# Redesigning a three-helix minibinder against a DUF2730 family protein

The target was a DUF2730 family protein from *Nitratireductor*, and the binder an 80-residue minibinder. The chosen site is largely helical and poses a mixed chemical problem. Target leucines, valine and isoleucines (Leu48, Leu55, Val68, Leu71, Leu75, Ile82) offer greasy surface, but charged residues sit among them: Arg51, Glu54, Glu58, Asp64, Arg70 and Asp77. A binder must cover the first group without burying charge badly against the second. All structures and outcomes here are computed predictions of interface quality, and no experiment stands behind them.

Target sequence: MDLQPIVPWLSAAALIISLGTSVSTLLTSGAKQNAKKIADLDESSKGLESRVQELETEMRHMPDKDAVHRLELTLKDMSAEIMKIGTSADQSARTTARVEAYLLEQKKSRA

Starting binder sequence: SPEDEKIDKKVLDKILEKLQEANKEIKASDDINEIIAILKKLKAEVEELLKLAKSPRTKKFIRLIIEIIEEMIKVLEAAA

Backbone model:
């Protein structure tokens, strides 16, 4: 049985699969980094919200309600500001990733 | 103790002052790394003030404040 005519087809299939895998890995790597960053930001944001809620609970047991209430208001204002900054930075990173993906696709189309 | 409560009130008032100062600096900054540095400085200042508090309940409350500052830093580090 002669396998010579099959070898070029197997080599071409291997190259096509390898090129497809490389492109998929590159695109998946970018999406994977964004997904991890989104997950890390979400986890940190939930941690911040949880700690503020714990503080609210502990306030109820404090003898000087006025001082504690002012602390709570300030921490909530700071937490809201930090959350806005985190969200704005994440949205900017997502926009940059979308532009980079678009430019990479244009580059590959020209090549 | 009434004396412990007086000391703890002064400590909490000082912490409030430090939080308000840091919040002003954060709102004035355009640089996420500068804001992280402001929060790290604030954390260290509140940790020093924790040492001055007397009652266990006040200390627990201040530790929660420190944990909140830590979580703020983590949020910004994840976003940076």
């Amino acid at each position: 049985m002669d396998l010579q005519p099959i070898v070029p087809w197997l080599s071409a299939a291997a190259l096509i699969i390898s090129l497809g895998t490389s492109v998929s890995t590159l695109l998946t790597s970018g999406a994977k980094q964004n997904a991890k960053k989104i997950a890390d930001l979400d986890e940190s944001s939930k941690g911040l919200e949880s700690r503020v809620q714990e503080l609210e609970t502990e306030m109820r047991h404090m003898p000087d309600k006025d001082a504690v209430h002012r602390l709570e208001l300030t921490l909530k204002d700071m937490s809201a500001e930090i959350m806005k900054i985190g969200t704005s930075a994440d949205q900017s990173a997502r926009t940059t990733a979308r532009v980079e993906a678009y430019l990479l696709e244009q580059k590959k189309s020209r090549a | 103790s009434p004396e412990d409560e007086k000391i703890d009130k002064k400590v909490l008032d000082k912490i409030l002052e430090k939080l308000q100062e840091a919040n002003k600096e954060i709102k004035a900054s355009d640089d996420i790394n500068e804001i992280i540095a402001i929060l790290k400085k604030l954390k260290a200042e509140v940790e020093e003030l924790l040492k001055l508090a007397k009652s266990p309940r006040t200390k627990k409350f201040i530790r929660l404040i420190i944990e909140i500052i830590e979580e703020m830093i983590k949020v910004l580090e994840a976003a940076a």

In the starting model, binder helices 1 and 3 supplied most of the interface. Leu12, Ile15, Leu16 and Leu19 on helix 1 met target Leu71 and its neighbours, while Phe61, Ile65, Ile68, Met72 and Val75 on helix 3 covered the strip from target Met59 to Ile82.

## 1. Valine in place of Leu19, phenylalanine in place of Gln20

Both changes lay on binder helix 1. Leu19 packed against target Thr74, Leu75 and Met78; Gln20 only grazed Thr74. The double mutant was predicted to bind more weakly, so the starting design was kept. The model gave no reliable placement for either new side chain, so the contacts cannot explain the loss or divide it between the two changes.

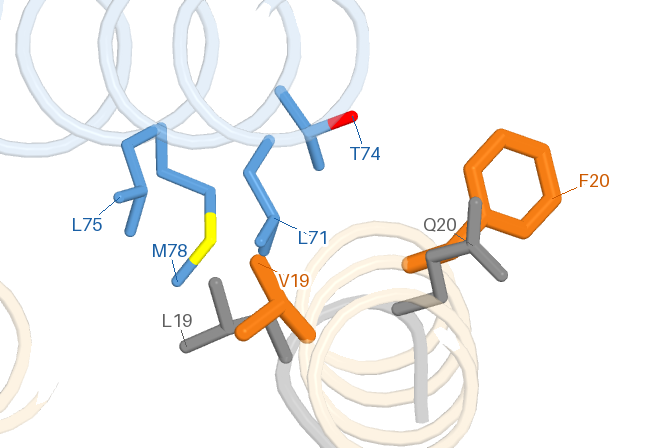
Leu19 to valine and Gln20 to phenylalanine, with target Leu71, Thr74, Leu75 and Met78; the old side chains are gray, the new ones orange and the target's residues blue. Each close-up shows one of several predicted models, with close polar atoms joined by dashes; a bond that most other predictions lack is treated as absent in the text.

## 2. Asparagine in place of Ile15, threonine in place of Arg57

Ile15, on binder helix 1, lay against target Leu71. Arg57, at the start of the helix 3 contacts, covered target His61 and Met62. Together the changes were predicted to be neutral, and the starting design stayed the best design so far. Both new residues kept their predecessors' target partners, and binder Leu19 and Phe61 also reached Leu71, which may have offset the lost greasy surface at position 15.

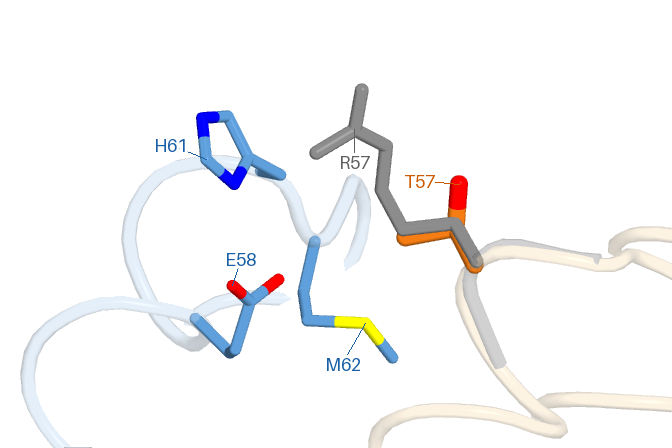
Arg57 to threonine, with target Glu58, His61 and Met62.

## 3. Alanine in place of Glu71

Glu71, on binder helix 3, rested its side chain against target Gly47 and Leu48. With alanine there, predicted affinity increased, and this mutant became the best design so far. Ala71 still touched Leu48, though binder Ile26 lost its contact with target Ile82. The likely reason is that a small, uncharged side chain suits the neighbourhood of a leucine better than a carboxylate does.

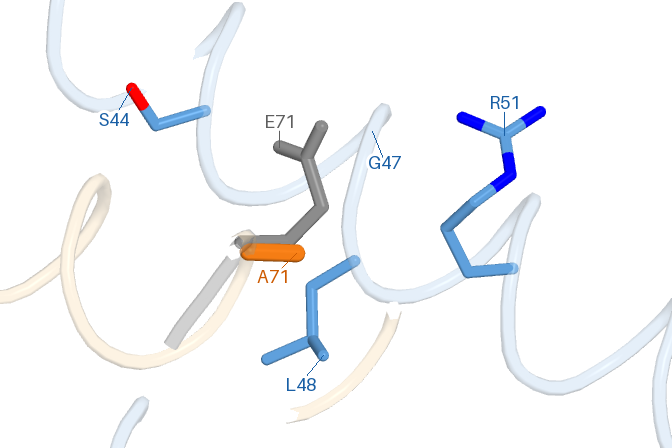
Glu71 to alanine, with target Ser44, Gly47, Leu48 and Arg51.

## 4. Threonine in place of Ile68, lysine in place of Ala71

Ile68, in the middle of binder helix 3, packed against target Arg51, Val52, Leu55 and Leu75. The new Ala71, one turn along, touched Leu48. This double mutant was predicted to bind more weakly and was not carried forward. Thr68 kept only Leu55, while Lys71 reached both Gly47 and Leu48. Losing greasy surface at position 68 probably contributed, but the pair was not separated, so the share due to the lysine is unknown.

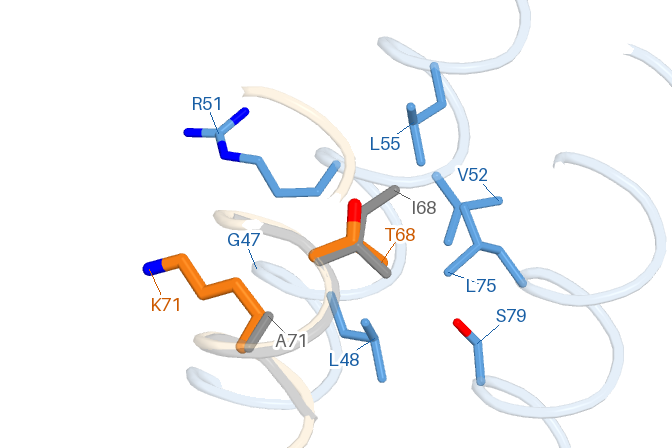
Ile68 to threonine and Ala71 to lysine, with target Gly47, Leu48, Arg51, Val52, Leu55, Leu75 and Ser79.

## 5. Lysine in place of Leu64

Leu64, on binder helix 3, packed against target Glu54, Leu55 and Glu58, a leucine flanked by two acids. The lysine mutant was predicted to bind more tightly and replaced the Ala71 design as the best so far. Lys64 formed a salt bridge with Glu54 and lay along Glu58, giving up Leu55. Binder Glu67 lost a salt bridge with target Arg51, while Ile26 regained Ile82. A positive charge facing two negative ones is the simplest explanation.

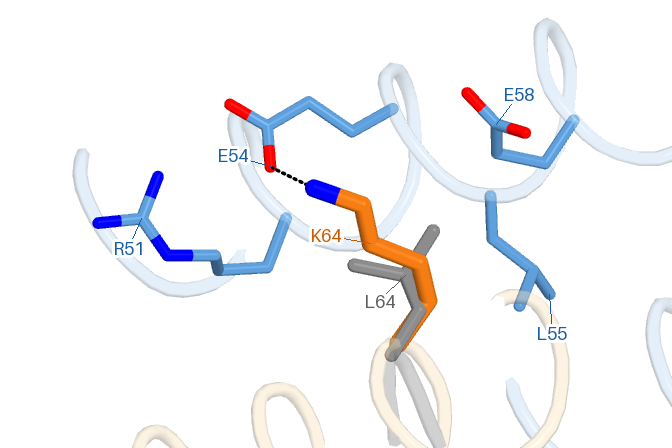
Leu64 to lysine, with target Arg51, Glu54, Leu55 and Glu58.

## 6. Leucine in place of Ile68

Here Ile68 was changed alone, to a side chain of the same size and greasiness but different branching. The isoleucine touched target Arg51, Val52, Leu55 and Leu75. Predicted affinity decreased, and the Lys64 design was retained. Leu68 exchanged Leu55 for Leu48. Elsewhere, binder Asp13 gained a salt bridge with target Arg70, but Ile26, Lys27 and Ile65 each lost a target contact. Those scattered losses may account for the result, since the exchange at position 68 itself looked nearly even.

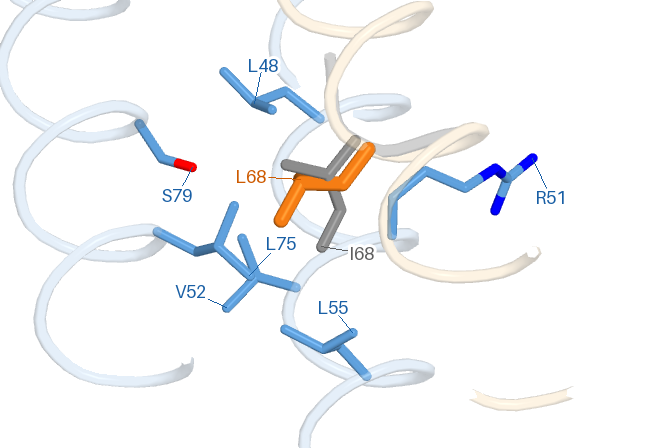
Ile68 to leucine, with target Leu48, Arg51, Val52, Leu55, Leu75 and Ser79.

## 7. Phenylalanine in place of Leu19

In the best design so far, Leu19 on binder helix 1 packed against target Leu75 and Met78. Phenylalanine at this position was predicted to be strongly deleterious, and the change was dropped. Phe19 kept both partners and added Leu71, yet binder Ile26, Lys64 and Ala79 lost contacts with Ile82, Glu58 and Gly86. A plausible reading is that the bulkier ring fitted locally only at the expense of the rest of the interface.

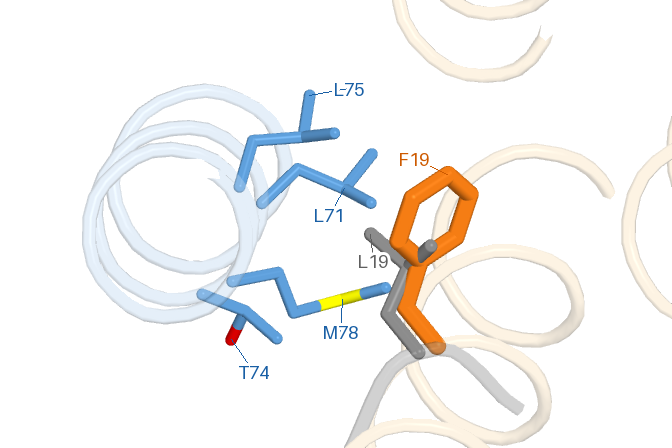
Leu19 to phenylalanine, with target Leu71, Thr74, Leu75 and Met78.

## 8. Alanine in place of Leu12, isoleucine in place of Ala71

Leu12, on binder helix 1, packed against target Leu71; Ala71, on helix 3, touched Leu48. The pair of changes caused a large drop in predicted affinity, leaving the Lys64 design in place. Neither new side chain was placed reliably. Trimming Leu12 removed greasy surface and Ile71 added bulk, but which of them did the damage cannot be told.

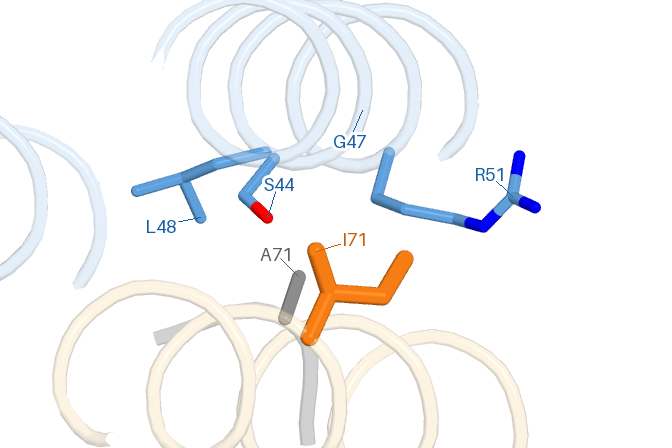
Ala71 to isoleucine, with the variant laid onto the earlier design's pose beside target Ser44, Gly47, Leu48 and Arg51.

## 9. Histidine in place of Lys18

Lys18 sat on binder helix 1 with no lasting contact to the target. Its replacement by histidine was predicted to be neutral, so the best design so far did not change. His18 found no steady partner either, which fits a position outside the working interface.

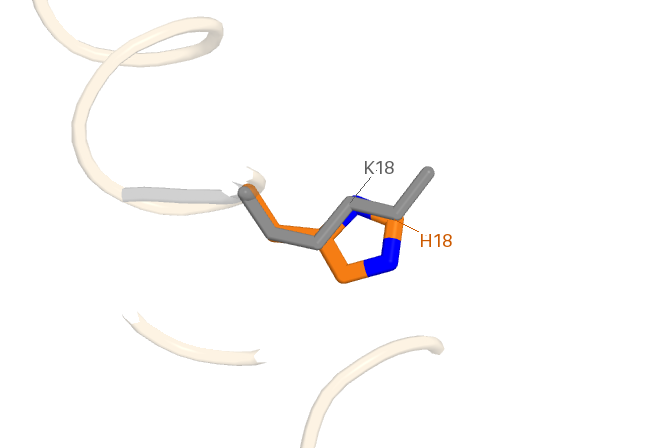
Lys18 to histidine, with no target residue close enough to be drawn.

## 10. Alanine in place of Leu19

This mutant cut back the same leucine that packed against target Leu75 and Met78. It was predicted to bind more weakly, and Leu19 was kept. Ala19 only skimmed Leu71, Thr74 and Met78. Binder Met72 picked up Leu75, but Leu12, Ile26 and Ala79 lost contacts with Leu71, Ile82 and Gly86. The smaller side chain probably left greasy target surface less well covered.

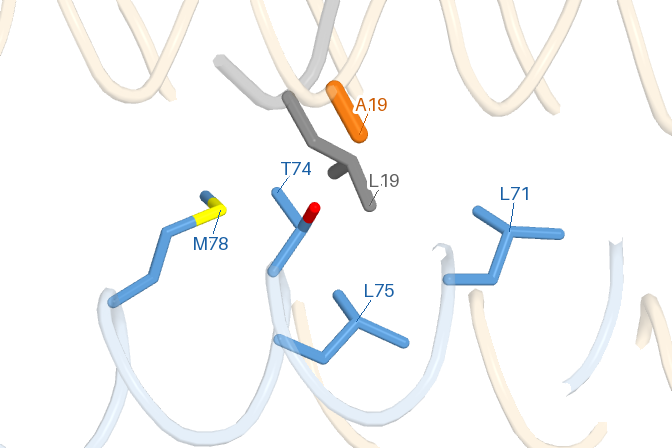
Leu19 to alanine, with target Leu71, Thr74, Leu75 and Met78.

## 11. Leucine in place of Arg57

Arg57, on binder helix 3, hydrogen-bonded through its side chain to the backbone of target His61 and packed against His61 and Met62. Exchanging it for leucine left predicted affinity essentially unchanged, and the arginine stayed. Leu57 lost the hydrogen bond and made only slight contact with the same two residues. The arginine's contacts therefore seem to contribute little on balance.

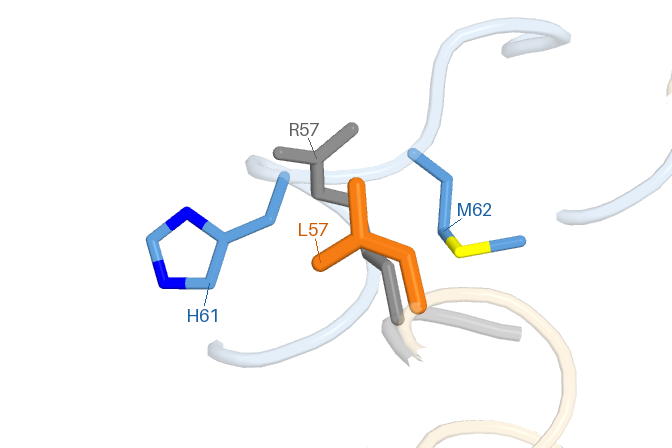
Arg57 to leucine, with target His61 and Met62.

## 12. Alanine in place of Leu19, leucine in place of Ile68

This mutant joined two changes already tried singly. Leu19 packed against target Leu75 and Met78 from helix 1; Ile68 met Arg51, Val52, Leu55 and Leu75 from helix 3. Together they were predicted to be beneficial, and the double mutant became the best design so far, although each change alone had been predicted to weaken binding. Ala19 made only light contacts, Leu68 kept Arg51, Val52 and Leu75, and binder Ala71 gained Arg51. Ile26, Met72 and Ala79 each lost a contact. The two positions appear to depend on each other, but the contacts do not show why.

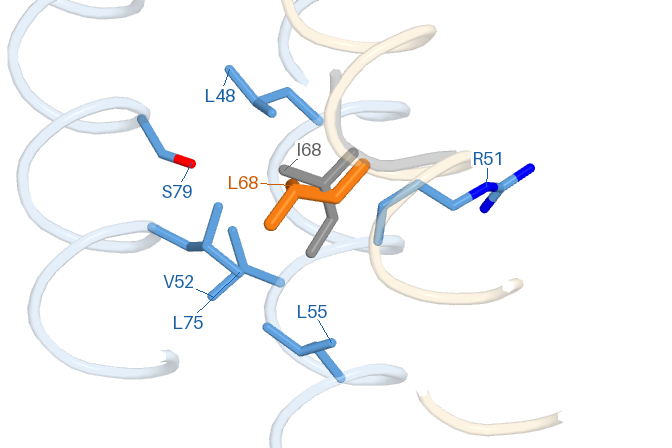
Ile68 to leucine, with target Leu48, Arg51, Val52, Leu55, Leu75 and Ser79.

## 13. Methionine in place of Phe61

Phe61, on binder helix 3, packed against target Leu55, Glu58, Met59, Met62 and Val68. The methionine mutant was predicted to be neutral, and the best design so far kept its phenylalanine. Met61 held every partner but Leu55. Small gains by binder Leu42 and Met72 accompanied small losses by Leu12, Arg57 and Thr58. A flexible greasy side chain seems able to stand in for the ring here.

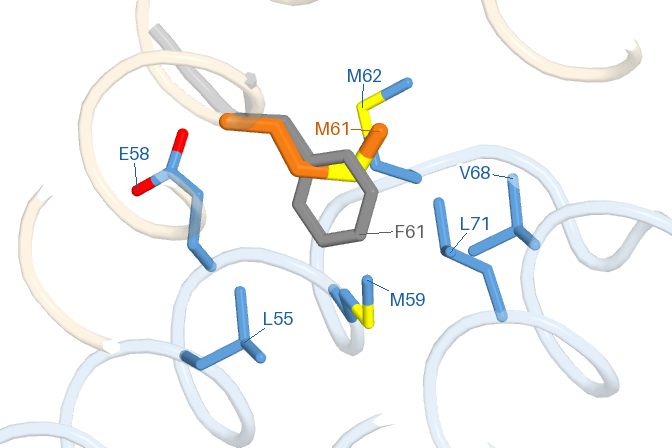
Phe61 to methionine, with target Leu55, Glu58, Met59, Met62, Val68 and Leu71.

## 14. Tryptophan in place of Phe61

The same phenylalanine was next exchanged for a larger aromatic residue. Predicted affinity decreased sharply, and Phe61 was retained. Trp61 kept all the old target partners and added Leu71, while binder Leu12, Arg57 and Thr58 lost contacts. Since the methionine mutant lost those same three contacts without penalty, they do not explain the drop; excess size is a reasonable suspect.

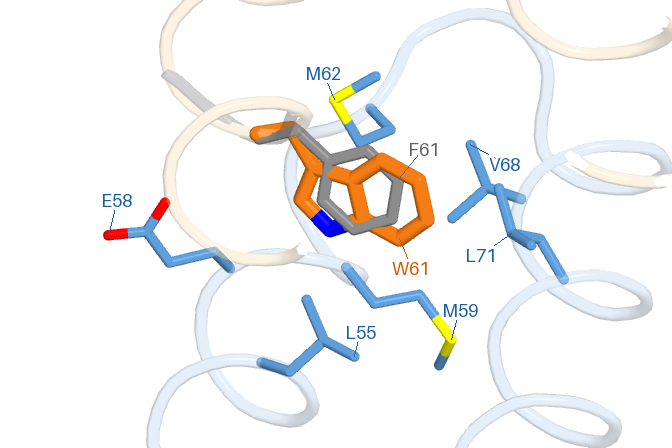
Phe61 to tryptophan, with target Leu55, Glu58, Met59, Met62, Val68 and Leu71.

## 15. Valine in place of Phe61

Valine made the position much smaller while keeping it greasy, in place of a ring that touched target Leu55, Glu58, Met59, Met62 and Val68. The change was predicted to be neutral and was not adopted. Val61 kept Glu58, Met59 and Met62, and neighbouring binder Ile65 took up Leu55 and Met59, which may have made up for the lost size.

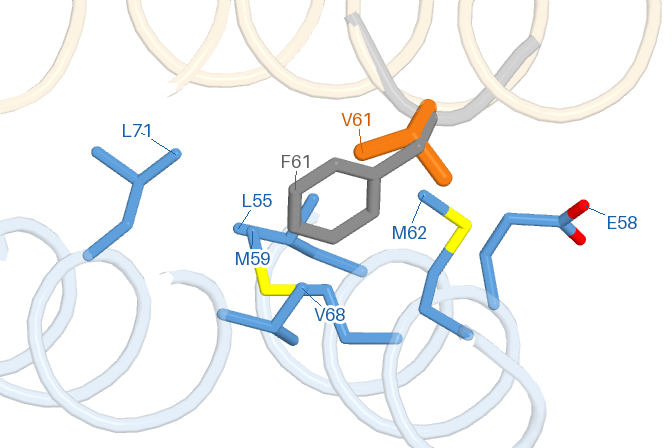
Phe61 to valine, with target Leu55, Glu58, Met59, Met62, Val68 and Leu71.

## 16. Histidine in place of Lys18, serine in place of Ala80

Lys18 again had no steady target contact, and Ala80, at the binder's C-terminal end, only brushed target Lys37. This double mutant showed no meaningful change in predicted affinity, and the best design so far stood. His18 remained without a partner, and Ser80 brushed Lys37 as before, in keeping with two positions at the margin.

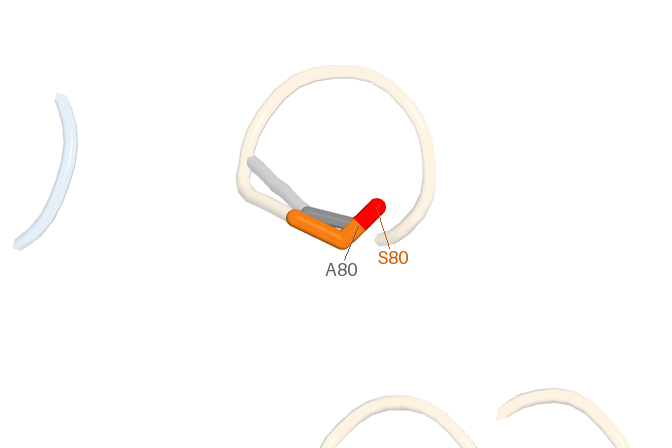
Ala80 to serine, with no target residue close enough to be drawn.

## The final design

The best design overall was the mutant from section 12, carrying Ala19, Lys64, Leu68 and Ala71. It was predicted to bind far more tightly than the starting design, with a confidently modelled interface.

Final binder sequence: SPEDEKIDKKVLDKILEKAQEANKEIKASDDINEIIAILKKLKAEVEELLKLAKSPRTKKFIRKIIELIEAMIKVLEAAA

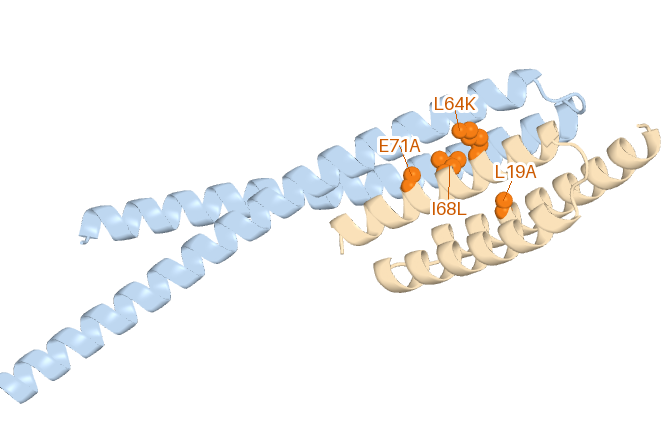
The whole final complex, with the target in pale blue, the binder in pale orange and the side chains that differ from the start as orange spheres.

## What this target wants from a binder

The predictions favor a greasy core on binder helix 3, where Phe61, Ile65, Leu68, Met72 and Val75 cover target residues from Met59 to Ile82, supported by Leu12, Ile15 and Leu16 against target Leu71. Position 61 accepts phenylalanine, methionine or valine, but not tryptophan. Position 71 favors small, uncharged alanine over glutamate; lysine and isoleucine there appeared only in losing pairs, so the case against them is weaker.

Charge pays where it has an opposite partner. Lys64 suits target Glu54 and Glu58, Lys60 also pairs with Glu58, and Lys27 with Asp77. Positions 19 and 68 should be chosen together: alanine and leucine helped only as a pair, phenylalanine at 19 was strongly disfavored, and threonine at 68 fared badly alongside another change. Positions 18, 57 and 80 tolerated substitution and seem poor places to seek gains. Above all, the predictions advise against adding bulk merely to gain contacts, since Phe19 and Trp61 both touched more of the target and were both predicted to bind much more weakly.